Antibody substitutions against a phage protein

An aspartate ringed by antibody side chains marks the modelled binding site on this target, a phage protein from bacteria. Every structure here is predicted, and every binding verdict is computed from those structures rather than measured.

Target sequence: MKEIIKEIVSTSKRYKVQVIKRNDGFYTTEVFAWFEDYGYEYWAPIKQGLSLIDTENHAISIAIEHLKVYSGESD

Starting antibody Fv: VH: QVQLVQSGAEVKKPGASVKVSCKASGYTFTDYITHWVRQAPGQGLEWMGYIDPGHGNTKYNEKFRGKATMTSDTSASTAYMELSSLRSDDTAVYYCARGDIGGDDSVYWGQGTTVTVSS VL: DIVMTQSPSTLSASVGDRVTITCKASQDIDDDLAWYQQKPGKAPKLLISDATNLQSGVPSRFSGSGSGTEFTLTISSLQPDDFATYFCQQYFSLPYTFGQGTKLEIK

Co-folded model of the target and the binder:
Amino acid sequence: MKEIIKEIVSTSKRYKVQVIKRNDGFYTTEVFAWFEDYGYEYWAPIKQGLSLIDTENHAISIAIEHLKVYSGESD
Amino acid sequence: QVQLVQSGAEVKKPGASVKVSCKASGYTFTDYITHWVRQAPGQGLEWMGYIDPGHGNTKYNEKFRGKATMTSDTSASTAYMELSSLRSDDTAVYYCARGDIGGDDSVYWGQGTTVTVSS
Amino acid sequence: DIVMTQSPSTLSASVGDRVTITCKASQDIDDDLAWYQQKPGKAPKLLISDATNLQSGVPSRFSGSGSGTEFTLTISSLQPDDFATYFCQQYFSLPYTFGQGTKLEIK
Repeated sequence: MKEIIKEIVSTSKRYKVQVIKRNDGFYTTEVFAWFEDYGYEYWAPIKQGLSLIDTENHAISIAIEHLKVYSGESD
Repeated sequence: QVQLVQSGAEVKKPGASVKVSCKASGYTFTDYITHWVRQAPGQGLEWMGYIDPGHGNTKYNEKFRGKATMTSDTSASTAYMELSSLRSDDTAVYYCARGDIGGDDSVYWGQGTTVTVSS
Repeated sequence: DIVMTQSPSTLSASVGDRVTITCKASQDIDDDLAWYQQKPGKAPKLLISDATNLQSGVPSRFSGSGSGTEFTLTISSLQPDDFATYFCQQYFSLPYTFGQGTKLEIK
């Protein structure tokens, strides 16, 4: 029973991060990159489960930081 | 590289207290929950609780409420667990751990701190 | 609290044997189960997460299966480095709980 509670897309739309609520009540984050392979386009995870976080607001803050780090984008 | 280094072994008498330290390095201490787990001699593992050093939140397994107090010093990247009113059945190895089971980062354990409580 | 029950408590085996360790949960925990290996005087080492996901650096002779209430850890061809104690752990809900352990001994 994992639930995506928030999704944030980078300015370029080439990266996104999801905030996921786990069944144990912790939150975790997952970063995706957009791939284009000769007529196929899809999101694929590039980093997942970097930390266990106990509150939603803290998890959102960490997700924004992870998105910035892995996208290299400042917005 | 991620490392958790715990304070050394302790021998205590019943009624005393002990404070175990767990110094983190190789990661941003305030971004991760630190768990405490104990293992009595010849026994399995028991989850004692956690501290979130970024927000100061703690949660205890009810079995250890009132026995254990978890704190942290973010400037020293160190988690602490204090055990009060020690009894002989508090004799155990105490571990700190940082982990996101199933994530890209592995579960990292301290080396353990042996606390022996004897008359 | 969710009770995790392992069997057997002790297992004697020879190098090259296939061994299986079972873990039963007192309620449905989906696939939120981890397997750990522990050697004397050392902290536990995570082998498998989510019942079946082999951790990086863990030899492929280790595998996990199961969901819901019954789970198994299998070592397909036992090696000398595998003699240790094995624990299951649920992370479906707090408090997290561990099985009592299975000691794998050389015959």

Binder residues are marked HC (heavy chain) or LC (light chain) and numbered sequentially along each chain; unmarked residues belong to the target. Initially, CDR-H2 surrounds that aspartate, Asp54, CDR-H1 and CDR-H3 lie along Gln48 to Leu52, and CDR-L3 meets Asn23 and Asp24.

Does LC F92D make the starting design a weaker binder? Yes, it is predicted to be weaker. LC Phe92 rests against Asn23 and hydrogen-bonds through its backbone to Asn23 and Asp24. The variant cannot be placed reliably, perhaps because it trades a ring for a negative charge near Asp24.

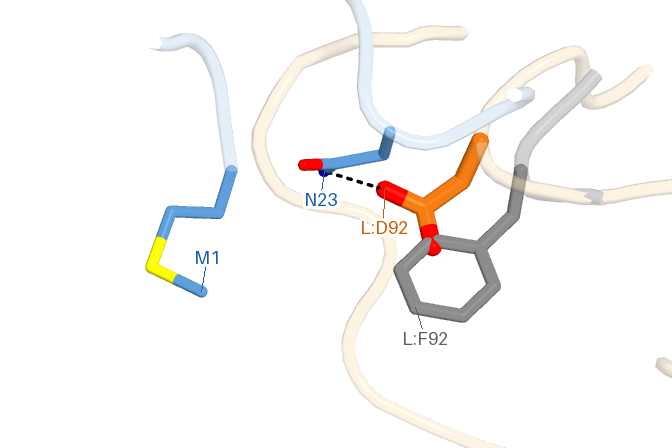
LC F92D near Met1 and Asn23, with the old side chain gray, the new one orange and target residues blue. These views use one predicted model apiece and draw its polar contacts as dashes; the discussion ignores those that don't recur across predictions.

Would LC S93Y bind any differently from the starting design? No, predicted binding is essentially unchanged. LC Ser93 grazes Asp24, whereas tyrosine leans on Asn23 without evident benefit. The starting design remains the current lead.

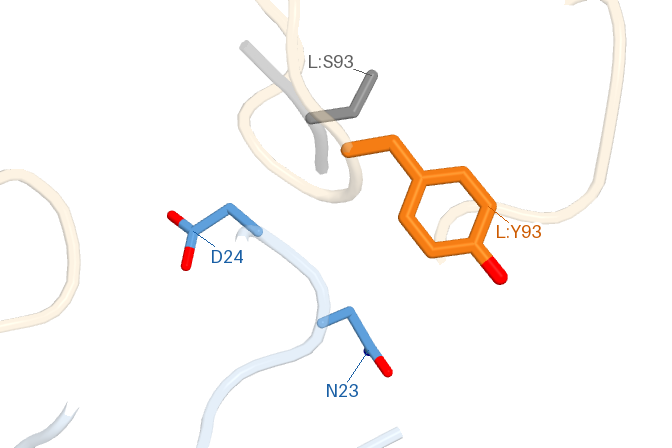
LC S93Y beside Asn23 and Asp24.

Is the variant with HC Y32H and LC L94I a poorer binder than the current lead? No, it is predicted to be better, and both substitutions are kept. In CDR-H1, histidine preserves tyrosine's packing on Leu50 and Ser51 and its hydrogen bond to the Leu50 backbone. In CDR-L3, isoleucine settles against Phe26, which leucine only brushed. HC Asp31 also gains a backbone bond to Leu52. A closer fit may explain the gain, but neither substitution can be credited alone.

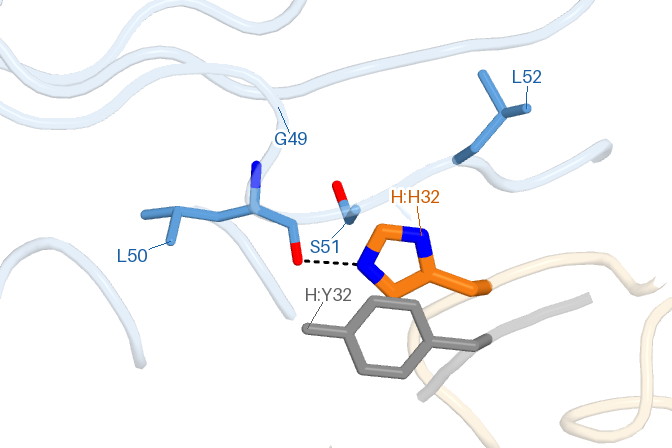
HC Y32H beside Gly49, Leu50, Ser51 and Leu52.

What is the verdict on LC D30E with LC D32G: tighter, looser or the same? Looser, by prediction. Both CDR-L1 aspartates hydrogen-bond to Asn23, whereas glutamate turns to Met1 and glycine makes no lasting contact. The salt bridge from HC Asp100 to Arg22 also disappears. These polar losses may outweigh the new contacts.

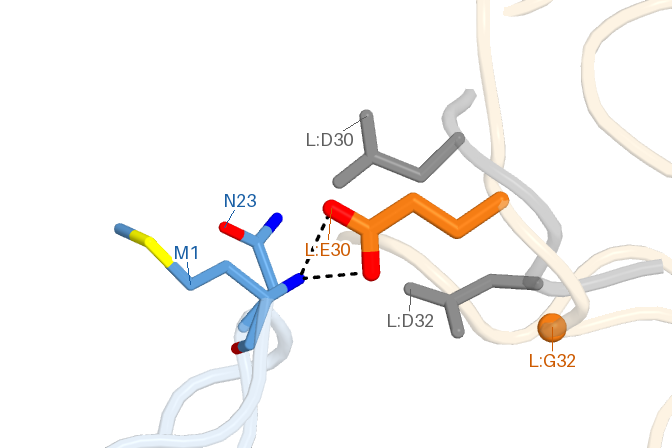
LC D30E and LC D32G near Met1 and Asn23.

How would you characterise the impact of HC T30Q with LC D32N? The modelled bound state is greatly destabilised. In the current lead, HC Thr30 skims Ile53, His58 and Ile62, and LC Asp32 bonds to Asn23. The variant's placement is too uncertain for contacts to explain the drop.

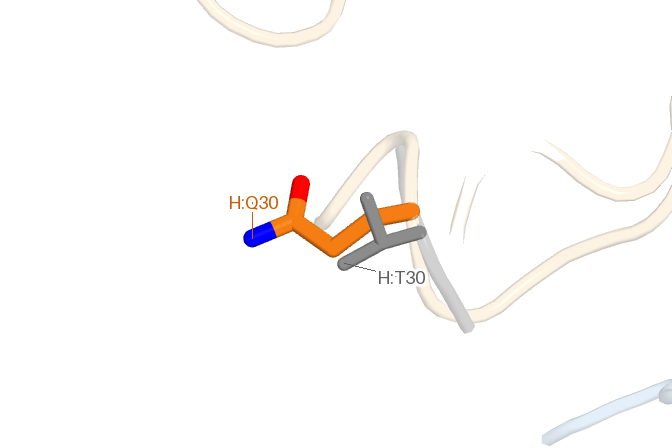
HC T30Q, with the variant overlaid on the earlier design's pose.

Suppose HC G99L is swapped in: is that an upgrade? Yes, a predicted upgrade, and it is carried forward. Glycine and leucine alike only graze Leu52, and the Arg22 salt bridge is lost, so contacts do not explain the gain. Leucine may restrict the flexibility of CDR-H3.

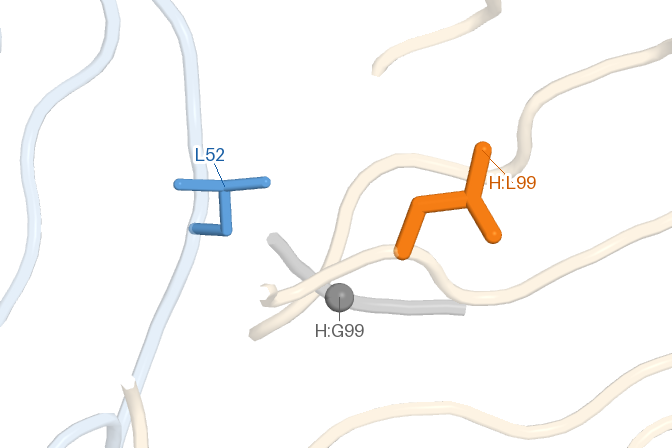
HC G99L near Leu52.

Might HC H55S weaken binding? It is in fact predicted to strengthen it, and joins the current lead. Histidine in CDR-H2 lies against His58, while serine hydrogen-bonds to Asp54. A small hydroxyl donor plausibly suits that carboxylate.

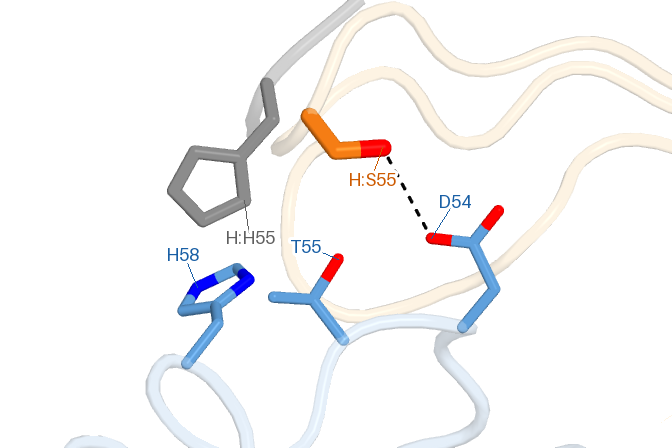
HC H55S with Asp54, Thr55 and His58.

Would HC I101W with LC D30F bind any differently? Yes, more weakly in the model. HC Ile101 in CDR-H3 bonds through its backbone to Arg22, which tryptophan hardly reaches. Phenylalanine loses the faint contacts of LC Asp30 with Met1 and Asn23, and LC Asp32 loses its Asn23 bond. One or both rings may fit this polar patch poorly.

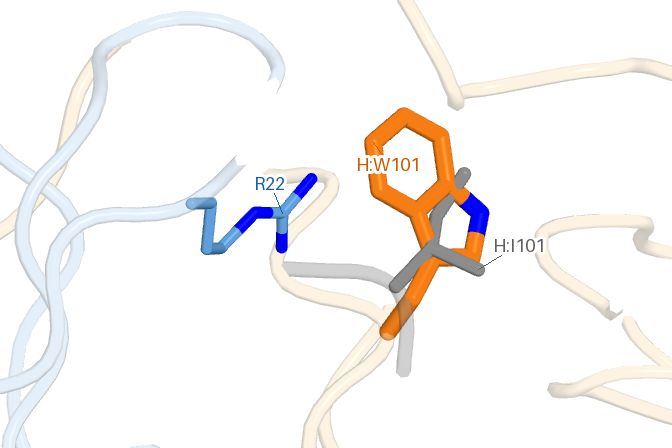
HC I101W near Arg22.

Is the HC H32I variant a poorer binder than the current lead? Yes, it is predicted to be poorer. Isoleucine still meets Ser51, but its side chain cannot hydrogen-bond to the Leu50 backbone as histidine and tyrosine do. This suggests a preference for a polar ring.

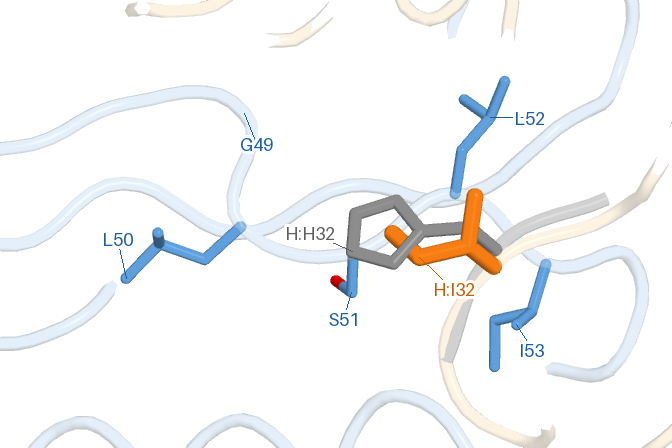
HC H32I alongside Gly49 to Ile53.

Is binding tighter, looser or the same with LC F92Y? About the same, as computed, so phenylalanine stays. Tyrosine retains the Asn23 packing and Asp24 backbone bond, and gains a backbone bond to Asn23 while LC Asp32 loses its own bond there. Either ring seems to serve.

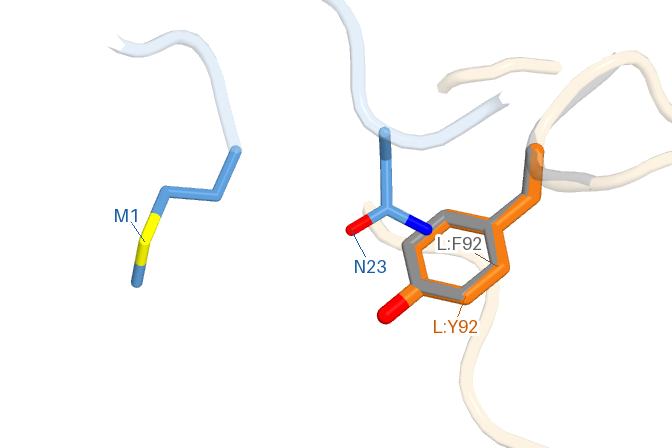
LC F92Y near Met1 and Asn23.

How does LC Y91E affect the bound state? Its predicted stability is essentially unaltered, and tyrosine stays. Both side chains sit at the fringe of Arg22 and Asp24, and glutamate forms no salt bridge, which may explain the tolerance at this CDR-L3 position.

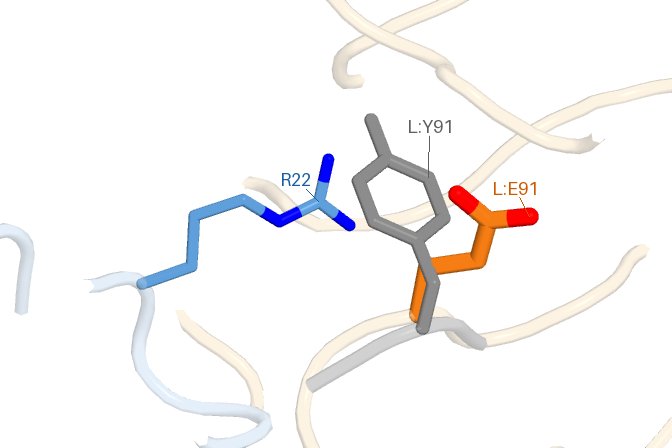
LC Y91E near Arg22.

Would swapping in HC D104E be an upgrade? No, the prediction is more of a wash, and it is not kept. In the current lead this CDR-H3 aspartate scarcely meets Gln48. The longer glutamate packs against it and bonds to its backbone, with no clear payoff.

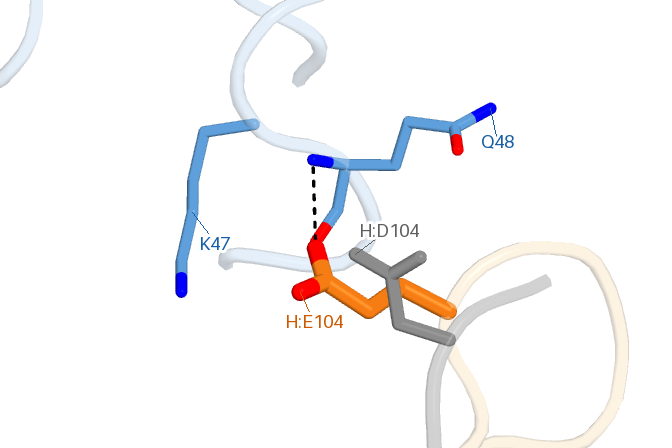
HC D104E beside Lys47 and Gln48.

Does HC D52Y make for a weaker binder? Yes, a far weaker one by prediction. HC Asp52 in CDR-H2 nestles against Ile53 and Asp54 and bonds to the Asp54 backbone, despite their like charges. Tyrosine bonds to His58 instead, and CDR-H1 loses its bonds to the Leu50 and Leu52 backbones. The bulk probably disturbs the neighbouring fit.

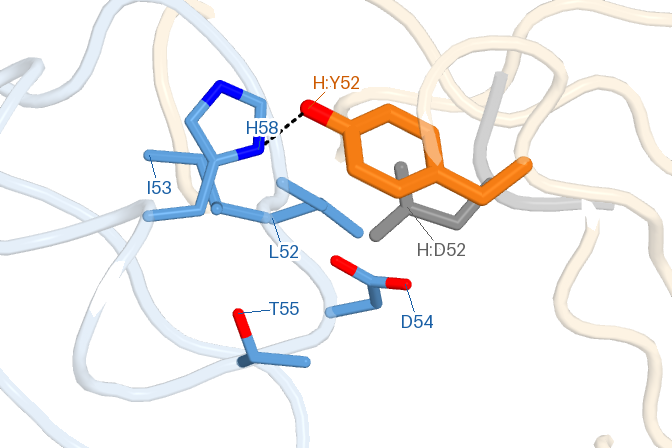
HC D52Y with Leu52 to Thr55 and His58.

Would HC D31N with HC D52F bind any differently? Yes, it is expected to bind more weakly. Asparagine keeps the Ile62 contact, but its backbone bond shifts from Leu52 to Ser51. Phenylalanine touches Ile53, Asp54 and His58 without aspartate's hydrogen bond, and HC Tyr50 loses hold of Asp54. Crowding is again plausible, though the two effects cannot be separated.

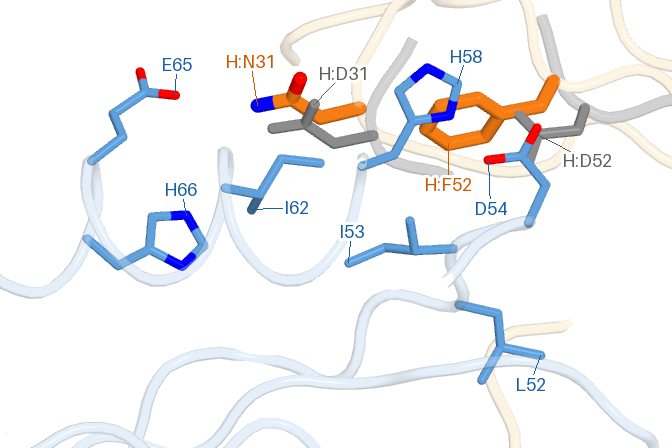
HC D31N and HC D52F among target residues including Leu52, Asp54, His58 and Ile62.

Is the HC S106G variant a poorer binder? No, it is modelled as better and becomes the current lead. Serine brushes Gly49, while glycine has no persistent contact. Nearby, HC Asp104 gains a backbone bond to Gln48, and HC His35 regains Phe26, although bonds to Arg22, Asn23 and Leu50 are lost. Glycine may let CDR-H3 settle along the target strand.

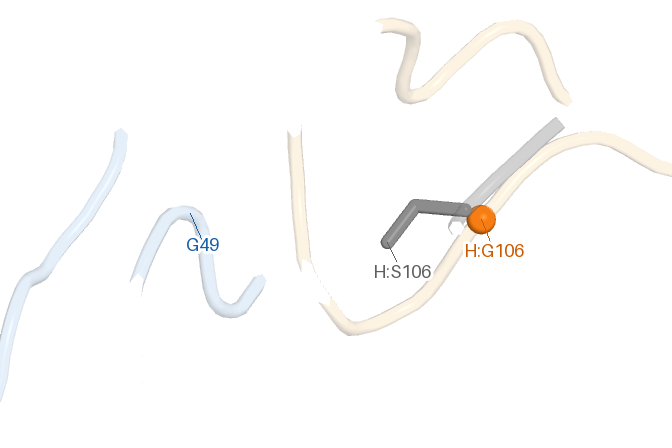
HC S106G near Gly49.

What is the verdict on LC Y91W: tighter, looser or the same? About the same in the model, so it is not adopted. Tryptophan lies against Arg22 more fully than tyrosine, and HC Ile101 and LC Tyr96 gain bonds to that arginine. Extra contact there apparently adds little.

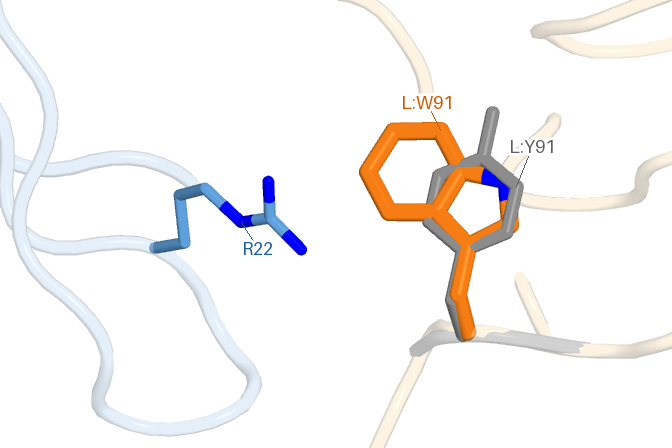
LC Y91W beside Arg22.

The best design carries HC Y32H, HC H55S, HC G99L, HC S106G and LC L94I. It is predicted to bind far better than the starting design, with a confidently modelled interface.

Final antibody Fv: VH: QVQLVQSGAEVKKPGASVKVSCKASGYTFTDHITHWVRQAPGQGLEWMGYIDPGSGNTKYNEKFRGKATMTSDTSASTAYMELSSLRSDDTAVYYCARLDIGGDDGVYWGQGTTVTVSS VL: DIVMTQSPSTLSASVGDRVTITCKASQDIDDDLAWYQQKPGKAPKLLISDATNLQSGVPSRFSGSGSGTEFTLTISSLQPDDFATYFCQQYFSIPYTFGQGTKLEIK

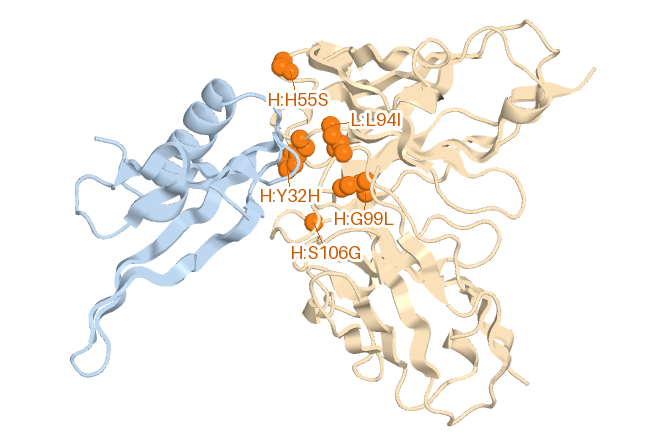
The final complex, with the target pale blue, the binder pale orange and side chains differing from the start as orange spheres.

Against this target, the predictions favor hydrogen-bonding partners around Asp54: HC Tyr50, HC Asn57, a small HC Ser55 and a compact HC Asp52. Along Gln48 to Leu52 they favor backbone pairing through HC Asp31, HC Ile33 and HC Asp104, supported by a polar ring at HC 32, leucine at HC 99 and glycine at HC 106. Phe26 is covered by aliphatic and ring side chains from HC Ile33, HC His35, HC Tyr50 and LC Ile94, while an aromatic at LC 92 and LC Tyr96 hold the Asn23 and Asp24 loop.

The predictions disfavor bulky rings at HC 52, aspartate at LC 92 and isoleucine at HC 32. Replacing LC Asp30 or LC Asp32 also looks risky, though that evidence comes only from paired substitutions.